Student: The target is the DUF6817 domain-containing protein from Luteibacter anthropi.

Target sequence: MTTIEAHAERETLLGRLFVLGAQAQAHGSRTLDAHLAGTYDILLRWGAAPSTCVAGMFHSVYGTNAFRHRCLSGDERGTLEGFIGTDAERLVYLFSVSDRPAALIQALSYDGDAPTLVHRVTGEAIAVTRDELHELLAIECANLLEQRATAGFLEKIVGLSDEQRIALVGRAAARDLVSHVRPEAP

Starting minibinder sequence: DEDEEDEDDEDEEREIRRLRAAFAGINGPEILKILAKLLRDPDISPQVRELLYEFYRYYRRRRSRKRRR

Modelled complex:
């Protein structure tokens, strides 16, 4: 994807995000928009699939009290599907209902071919694929990195072996996390 | 203030262009549903309301053309 195409796609997605929360944009919820765009930018830099990058732009549409007031409920998934497509919307949904990052790591530890995510509110087991889990983990890492929340989970990711880190989030993300996440001084 | 008024005009024109770009490539009845929901909000400004209504009419006409096969 060229730099010009990336800029045009980014502006289109921001406009769609604005349409979903028009009053928030008008009242200065610009900081949230900047965070969502930054998460998208990190995922794009990591070479994530297009649907994963888009899910990063919309990752909190269902999930925050402030943003939930102005955006979509879990009952309005058809609306978001219409804006961003089925694949991206599914990632946004799974991101909102999972107990991140613990549920993602637990699901990836399952050695069978039918991993599940447990819905954090209802307890329902949701069938997922390993690819989806890796995409969700990449979104969570990008989300934390964008907010400079480098202690805790990201620190643990950087502390893994190169092979383990790459297996979890991919080579580009693994390299980027190592270069941007530094242990805090004691 | 003259500087503030000039910036507001340029920002408004840029915002209008951005909104038009954002709706490019979005299809069908989901757009109309969203626009109808936004148009029912009493807190949007009259200028934003007029723009949203223009979009509503525009997408309604485009939907009619695409079903003309």
């Amino acid at each position: 994807m060229t730099t010009i195409e990336a800029h045009a796609e980014r502006e289109t997605l921001l406009g769609r995000l604005f349409v979903l929360g028009a009053q928030a944009q008008a009242h200065g919820s610009r900081t949230l928009d900047a965070h969502l765009a930054g998460t998208y930018d990190i995922l794009l830099r990591w070479g994530a699939a297009p649907s994963t990058c888009v899910a990063g732009m919309f990752h909190s549409v269902y999930g925050t009290n402030a943003f939930r007031h102005r955006c979509l409920s879990g009952d309005e998934r058809g609306t978001l599907e219409g804006f961003i497509g089925t694949d991206a919307e599914r990632l946004v949904y799974l991101f909102s209902v999972s107990d991140r990052p613990a549920a993602l790591i637990q699901a990836l530890s399952y050695d069978g071919d039918a991993p599940t995510l447990v819905h954090r509110v209802t307890g329902e087991a949701i069938a997922v694929t390993r690819d989806e889990l890796h995409e969700l983990l990449a979104i969570e890492c990008a989300n934390l990195l964008e907010q400079r929340a480098t202690a805790g989970f990201l620190e643990k990711i950087v502390g893994l072996s190169d092979e383990q880190r790459i297996a979890l989030v991919g080579r580009a993300a693994a390299r980027d996390l190592v270069s941007h996440v530094r242990p805090e001084a004691p | 203030d003259e500087d503030e008024e000039d910036e507001d005009d340029e920002d408004e024109e840029r915002e209008i262009r951005r909104l038009r770009a954002a709706f490019a490539g979005i299809n069908g009845p989901e757009i109309l549903k969203i626009l109808a929901k936004l148009l029912r909000d009493p807190d949007i400004s009259p200028q934003v309301r007029e723009l949203l209504y223009e979009f509503y009419r525009y997408y309604r006409r485009r939907r009619s053309r695409k079903r003309r096969r």

Tutor: All structures here, and all gains or losses in binding, are computed rather than measured.

Student: Does Leu19Met + Phe23Val + Ile26Val + Ile44Phe cost the binder any predicted binding?

Tutor: Yes, predicted binding falls, so the start remains the parent sequence. These substitutions resize hydrophobic side chains in helix 1 and the loops. Neither version docks reliably, so no contacts explain the loss.

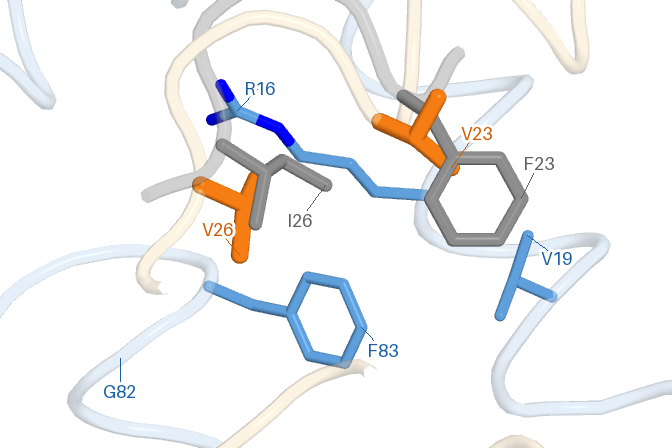
Ile26Val + Phe23Val with target Arg16, Val19, Gly82 and Phe83, showing old side chains in gray, new ones in orange and target residues in blue. In every panel, a dashed line is a polar contact in that particular model; the text follows the consensus of the predictions, so the two can differ.

Student: What is the impact of Tyr58Glu on modelled binding strength?

Tutor: It is about the same, and the parent sequence stays. An aromatic ring in helix 3 becomes an acid, and the binder still has no dependable placement.

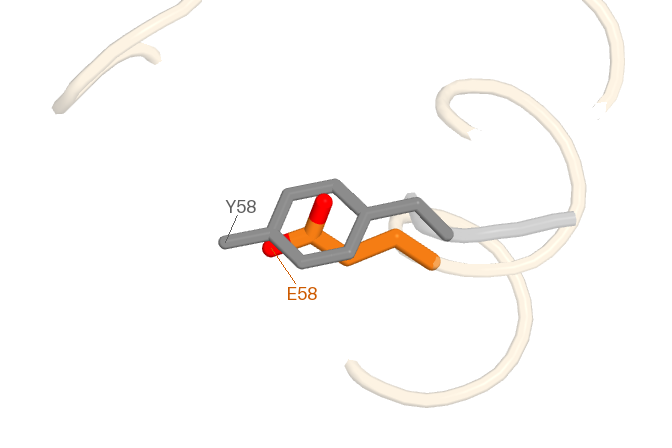
Tyr58Glu, with the old binder laid onto the new pose and no target residue close enough to draw.

Student: Would Arg18Met + Leu19Lys + Gly25Arg + Glu30Tyr be expected to bind differently from the parent sequence?

Tutor: Yes, more weakly in the prediction, so it is dropped. Charges move around helix 1, the following loop and helix 2, but without a credible complex the cause is unclear.

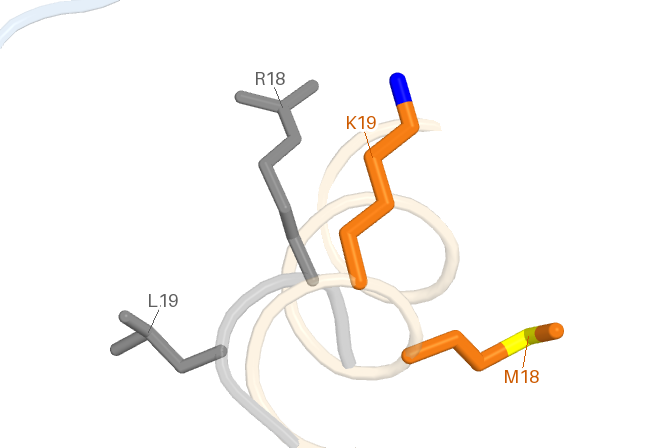
Arg18Met + Leu19Lys, with the old binder laid onto the new pose and no target residue within drawing range.

Student: Is there a predicted cost to Ala22Gly + Ile34Val + Lys37Arg + Leu38Met?

Tutor: No, it gains predicted binding and becomes the parent sequence. A defined complex now appears. In helix 2, Val34 rests against target Phe83 and Met38 against target Val19, while Arg37 grazes target Leu20 and Leu72. In helix 1, Gly22 skims target Thr12, Gly15, Arg16 and Phe83. A better fit to this largely hydrophobic patch seems likely, though this candidate cannot apportion the credit.

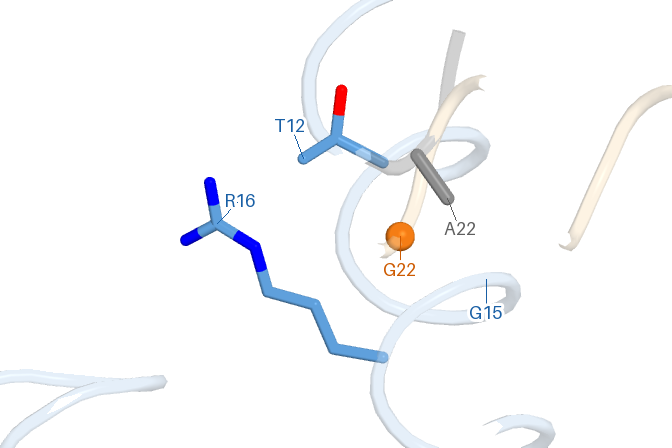
Ala22Gly with target Thr12, Gly15 and Arg16.

Student: How does Leu19His affect computed binding strength?

Tutor: It decreases sharply, and leucine stays. Binder Leu19, in helix 1, lies against target Phe18; with histidine, reliable docking disappears. A polar ring is probably a poor replacement in this hydrophobic contact.

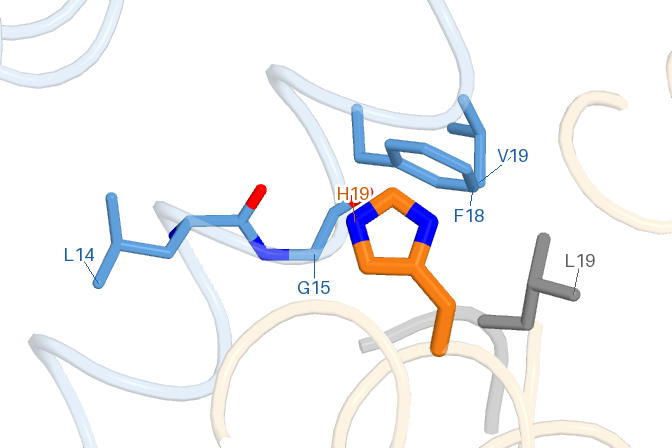
Leu19His laid onto the parent's pose, with target Leu14, Gly15, Phe18 and Val19.

Student: Would Ala21Leu change how well the binder is predicted to bind?

Tutor: Yes, it is predicted to bind more strongly, and is carried forward. Ala21, in helix 1, only brushes target Glu11 and Thr12, whereas leucine sits firmly against Glu11, plausibly along its nonpolar carbons. Binder Arg18 also gains contact with target Phe18.

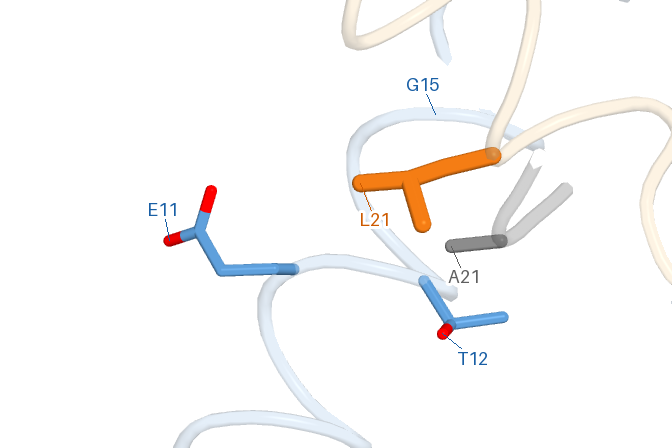
Ala21Leu with target Glu11, Thr12 and Gly15.

Student: Does Glu15Ser + Phe23Ile sacrifice any modelled binding?

Tutor: No, modelled binding roughly holds, and the parent sequence stays. In helix 1, serine keeps the contact with target Phe18, while isoleucine keeps target Val19 but loses Phe83. The binder also shifts: its Arg18 leaves target Gly15, Phe18 and Asp33 for a salt bridge with Glu11, near the target's like-charged Arg10. These gains and losses may cancel.

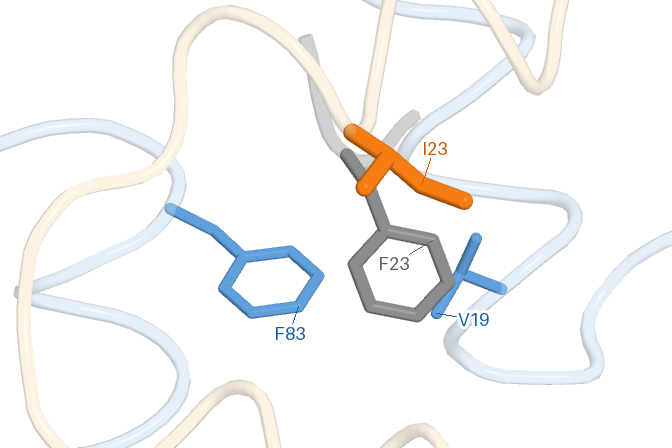
Phe23Ile with target Val19 and Phe83.

Student: What does Asp11Tyr + Arg14Gln + Val34Phe + Met38Glu do to predicted binding strength?

Tutor: It decreases greatly, and the candidate, which no longer docks convincingly, is dropped. Helix 1 loses Asp11's salt bridge to target Arg30, though also Arg14's possible repulsion from it. In helix 2, Val34 and Met38 both cover target Val19, with Val34 also meeting Phe83. A bulky ring might crowd that patch and an acid is costly to bury, but neither effect is isolated.

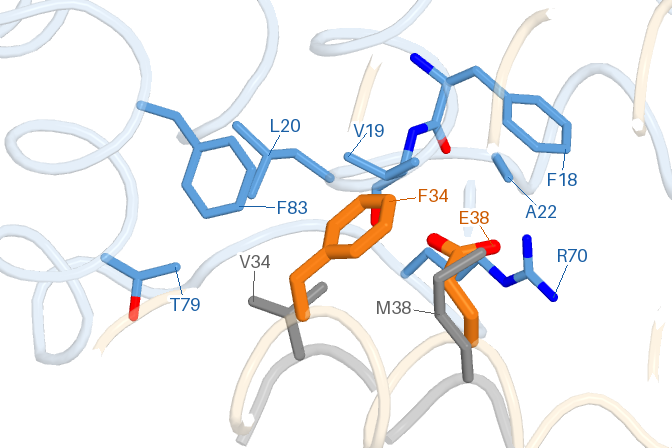
Val34Phe + Met38Glu laid onto the parent's pose, with target residues including Val19, Leu20 and Phe83.

Student: Would Asp11Asn + Arg17Pro + Ala24Ile + Glu30Pro bind any differently in the model?

Tutor: Yes, far more weakly by prediction, so the parent sequence stands. In the parent, Asp11 and Arg17 form salt bridges with target Arg30 and Glu11 respectively, Ala24's backbone hydrogen-bonds to target Arg16, and Glu30 leans on target Thr79. The candidate has no trustworthy placement. Prolines may disturb both helices, although the lost charges or bulkier loop could also contribute.

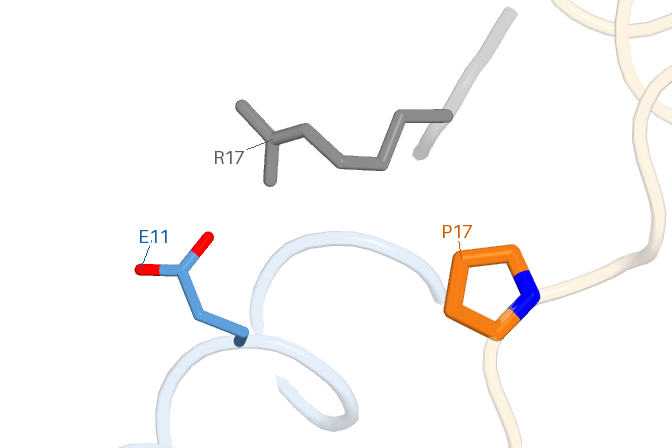
Arg17Pro laid onto the parent's pose, with target Glu11.

Student: Does Glu15Asn + Arg18Gln + Ile26Met + Arg37Met cost us computed binding?

Tutor: Yes, much of the computed binding is lost, and none of these is kept. The parent's Glu15 and Arg18 meet target Phe18, and its loop residue Ile26 meets target Arg16 and Phe83. Its Arg18 and Arg37 also pair with target Asp33 and Glu76 respectively. Altering so much packing while removing those charges may explain why the docking becomes uncertain.

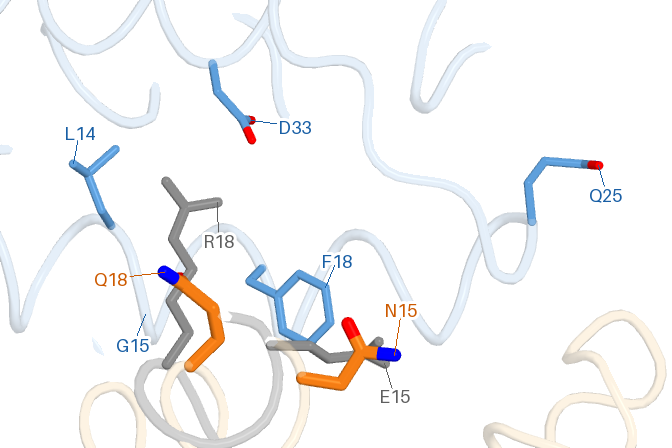
Arg18Gln + Glu15Asn with target residues including Gly15, Phe18 and Asp33.

Student: What is the impact of Arg18Leu on predicted binding strength?

Tutor: It increases, giving a new parent sequence. Leucine gives up arginine's salt bridge with target Asp33, but keeps the contacts with Gly15 and Phe18 and adds Leu14. Covering this nonpolar stretch of target helix appears to be worth more than the charge pair.

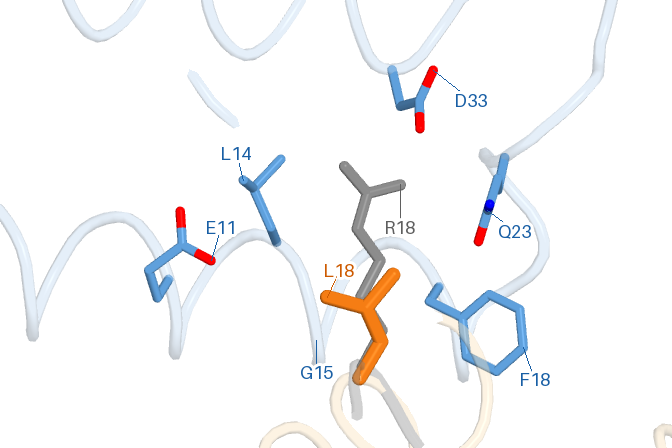
Arg18Leu with target residues including Leu14, Gly15, Phe18 and Asp33.

Student: Would Gly22Ala be expected to bind differently from that parent sequence?

Tutor: Yes, the expected binding is weaker, so glycine stays. Glycine only grazes the target, while alanine presses on target Gly15 and Arg16 and makes a backbone hydrogen bond to Arg16. However, binder Leu18 loses target Leu14. The added methyl may prop the helices apart, so extra local contact need not help overall.

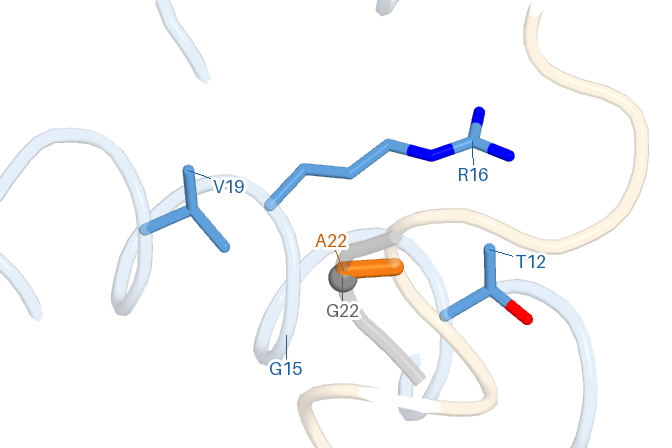
Gly22Ala with target Thr12, Gly15, Arg16 and Val19.

Student: Is any modelled binding lost with Arg17Lys + Leu18Met?

Tutor: No, modelled binding is essentially level, and the parent sequence is retained. Arg17's salt bridge with target Glu11 fades to a light touch from lysine, while methionine covers target Leu14, Gly15 and Phe18 as leucine does. Position 18 seems to accept either hydrophobic side chain here.

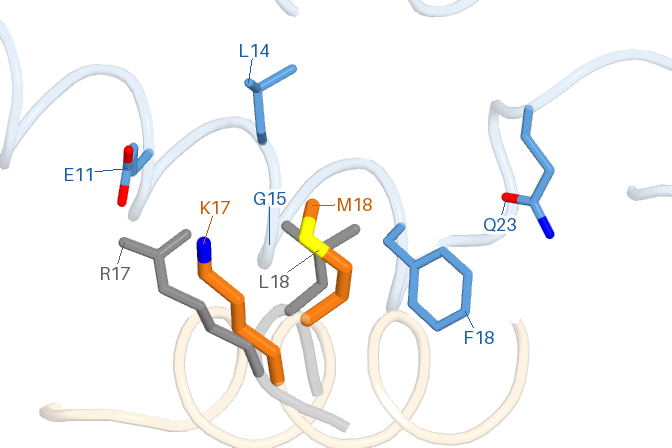
Leu18Met + Arg17Lys with target residues including Glu11, Leu14, Gly15 and Phe18.

Student: How does Asp41Asn + Tyr58Glu affect computed binding strength?

Tutor: It increases, and both are carried forward. Loop residue 41 loses its salt bridge to target Arg70, and position 58 has no persistent target contact before or after. Elsewhere, binder Glu30 gains contacts with target Gly82 and Phe83. The direct contacts don't explain the gain. Tyr58Glu alone changes little in the starting design, but that different background cannot establish Asp41Asn as the cause.

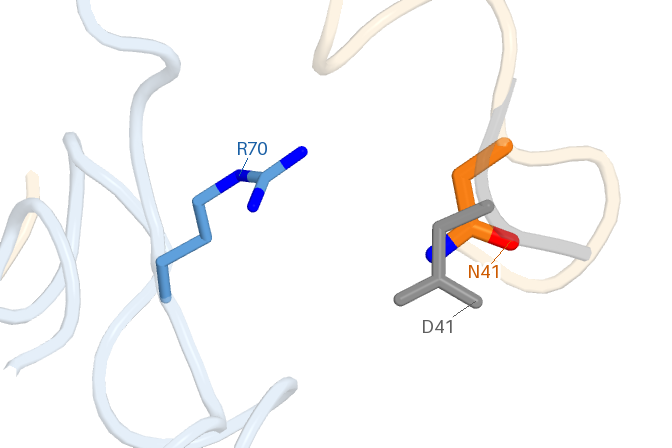
Asp41Asn with target Arg70.

Student: Would Ala24Ile + Val34Glu make any difference to predicted binding?

Tutor: Yes, predicted binding is far weaker, and the candidate is set aside with no reliable docking. In the parent, Ala24's backbone bonds to target Arg16 and Val34 nestles against target Val19 and Phe83. A charge in that hydrophobic spot is a likely problem, though the branched isoleucine could also strain the loop.

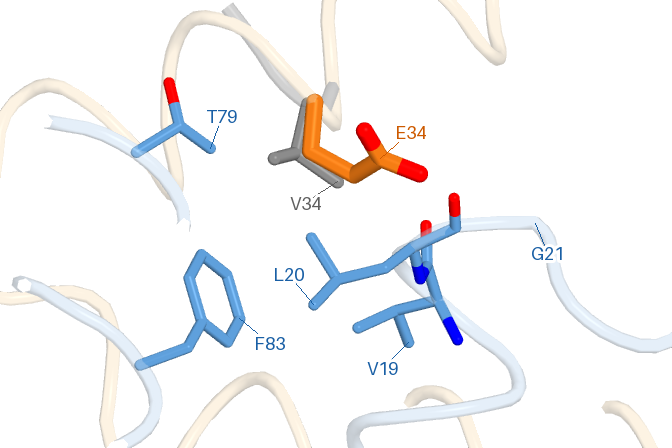
Val34Glu laid onto the parent's pose, with target residues including Val19, Thr79 and Phe83.

Student: Which design comes out best overall?

Tutor: The one carrying Arg18Leu + Ala21Leu + Ala22Gly + Ile34Val + Lys37Arg + Leu38Met + Asp41Asn + Tyr58Glu. It is predicted to bind far better than the start, with a confidently modelled interface.

Its sequence: DEDEEDEDDEDEEREIRLLRLGFAGINGPEILKVLARMLRNPDISPQVRELLYEFYREYRRRRSRKRRR

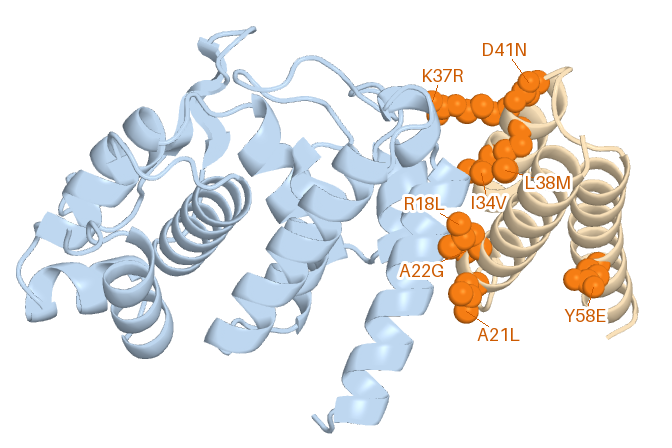
The final complex, with the target pale blue, the binder pale orange and side chains that differ from the start as orange spheres.

Student: What does this target want from a binder?

Tutor: The predictions favor hydrophobic coverage of target Leu14, Phe18, Val19 and Phe83. Helix 1 supplies it through leucine or methionine at 18, Leu19 and Phe23, with Leu21 reaching target Glu11 and tiny Gly22 apparently allowing a close approach. Binder Ile26, Val34 and Met38 complete the patch over target Val19 and Phe83.

Around that core, binder Glu15 lies against target Phe18, and binder Glu30 against target Thr79, Gly82 and Phe83. Polar links join binder Arg14 to target Asp33, binder Ala24's backbone to target Arg16, and binder Arg37 to target Cys71's backbone. Asn41 and Glu58 in the binder are favored as a pair, for unclear reasons.

The predictions disfavor histidine at binder position 19 and even alanine at 22. With less certainty, because the substitutions come in groups, they also argue against acids at 34 or 38, a large ring at 34, isoleucine at 24 and prolines in the contacting helices. They tolerate giving up individual salt bridges while the hydrophobic core holds.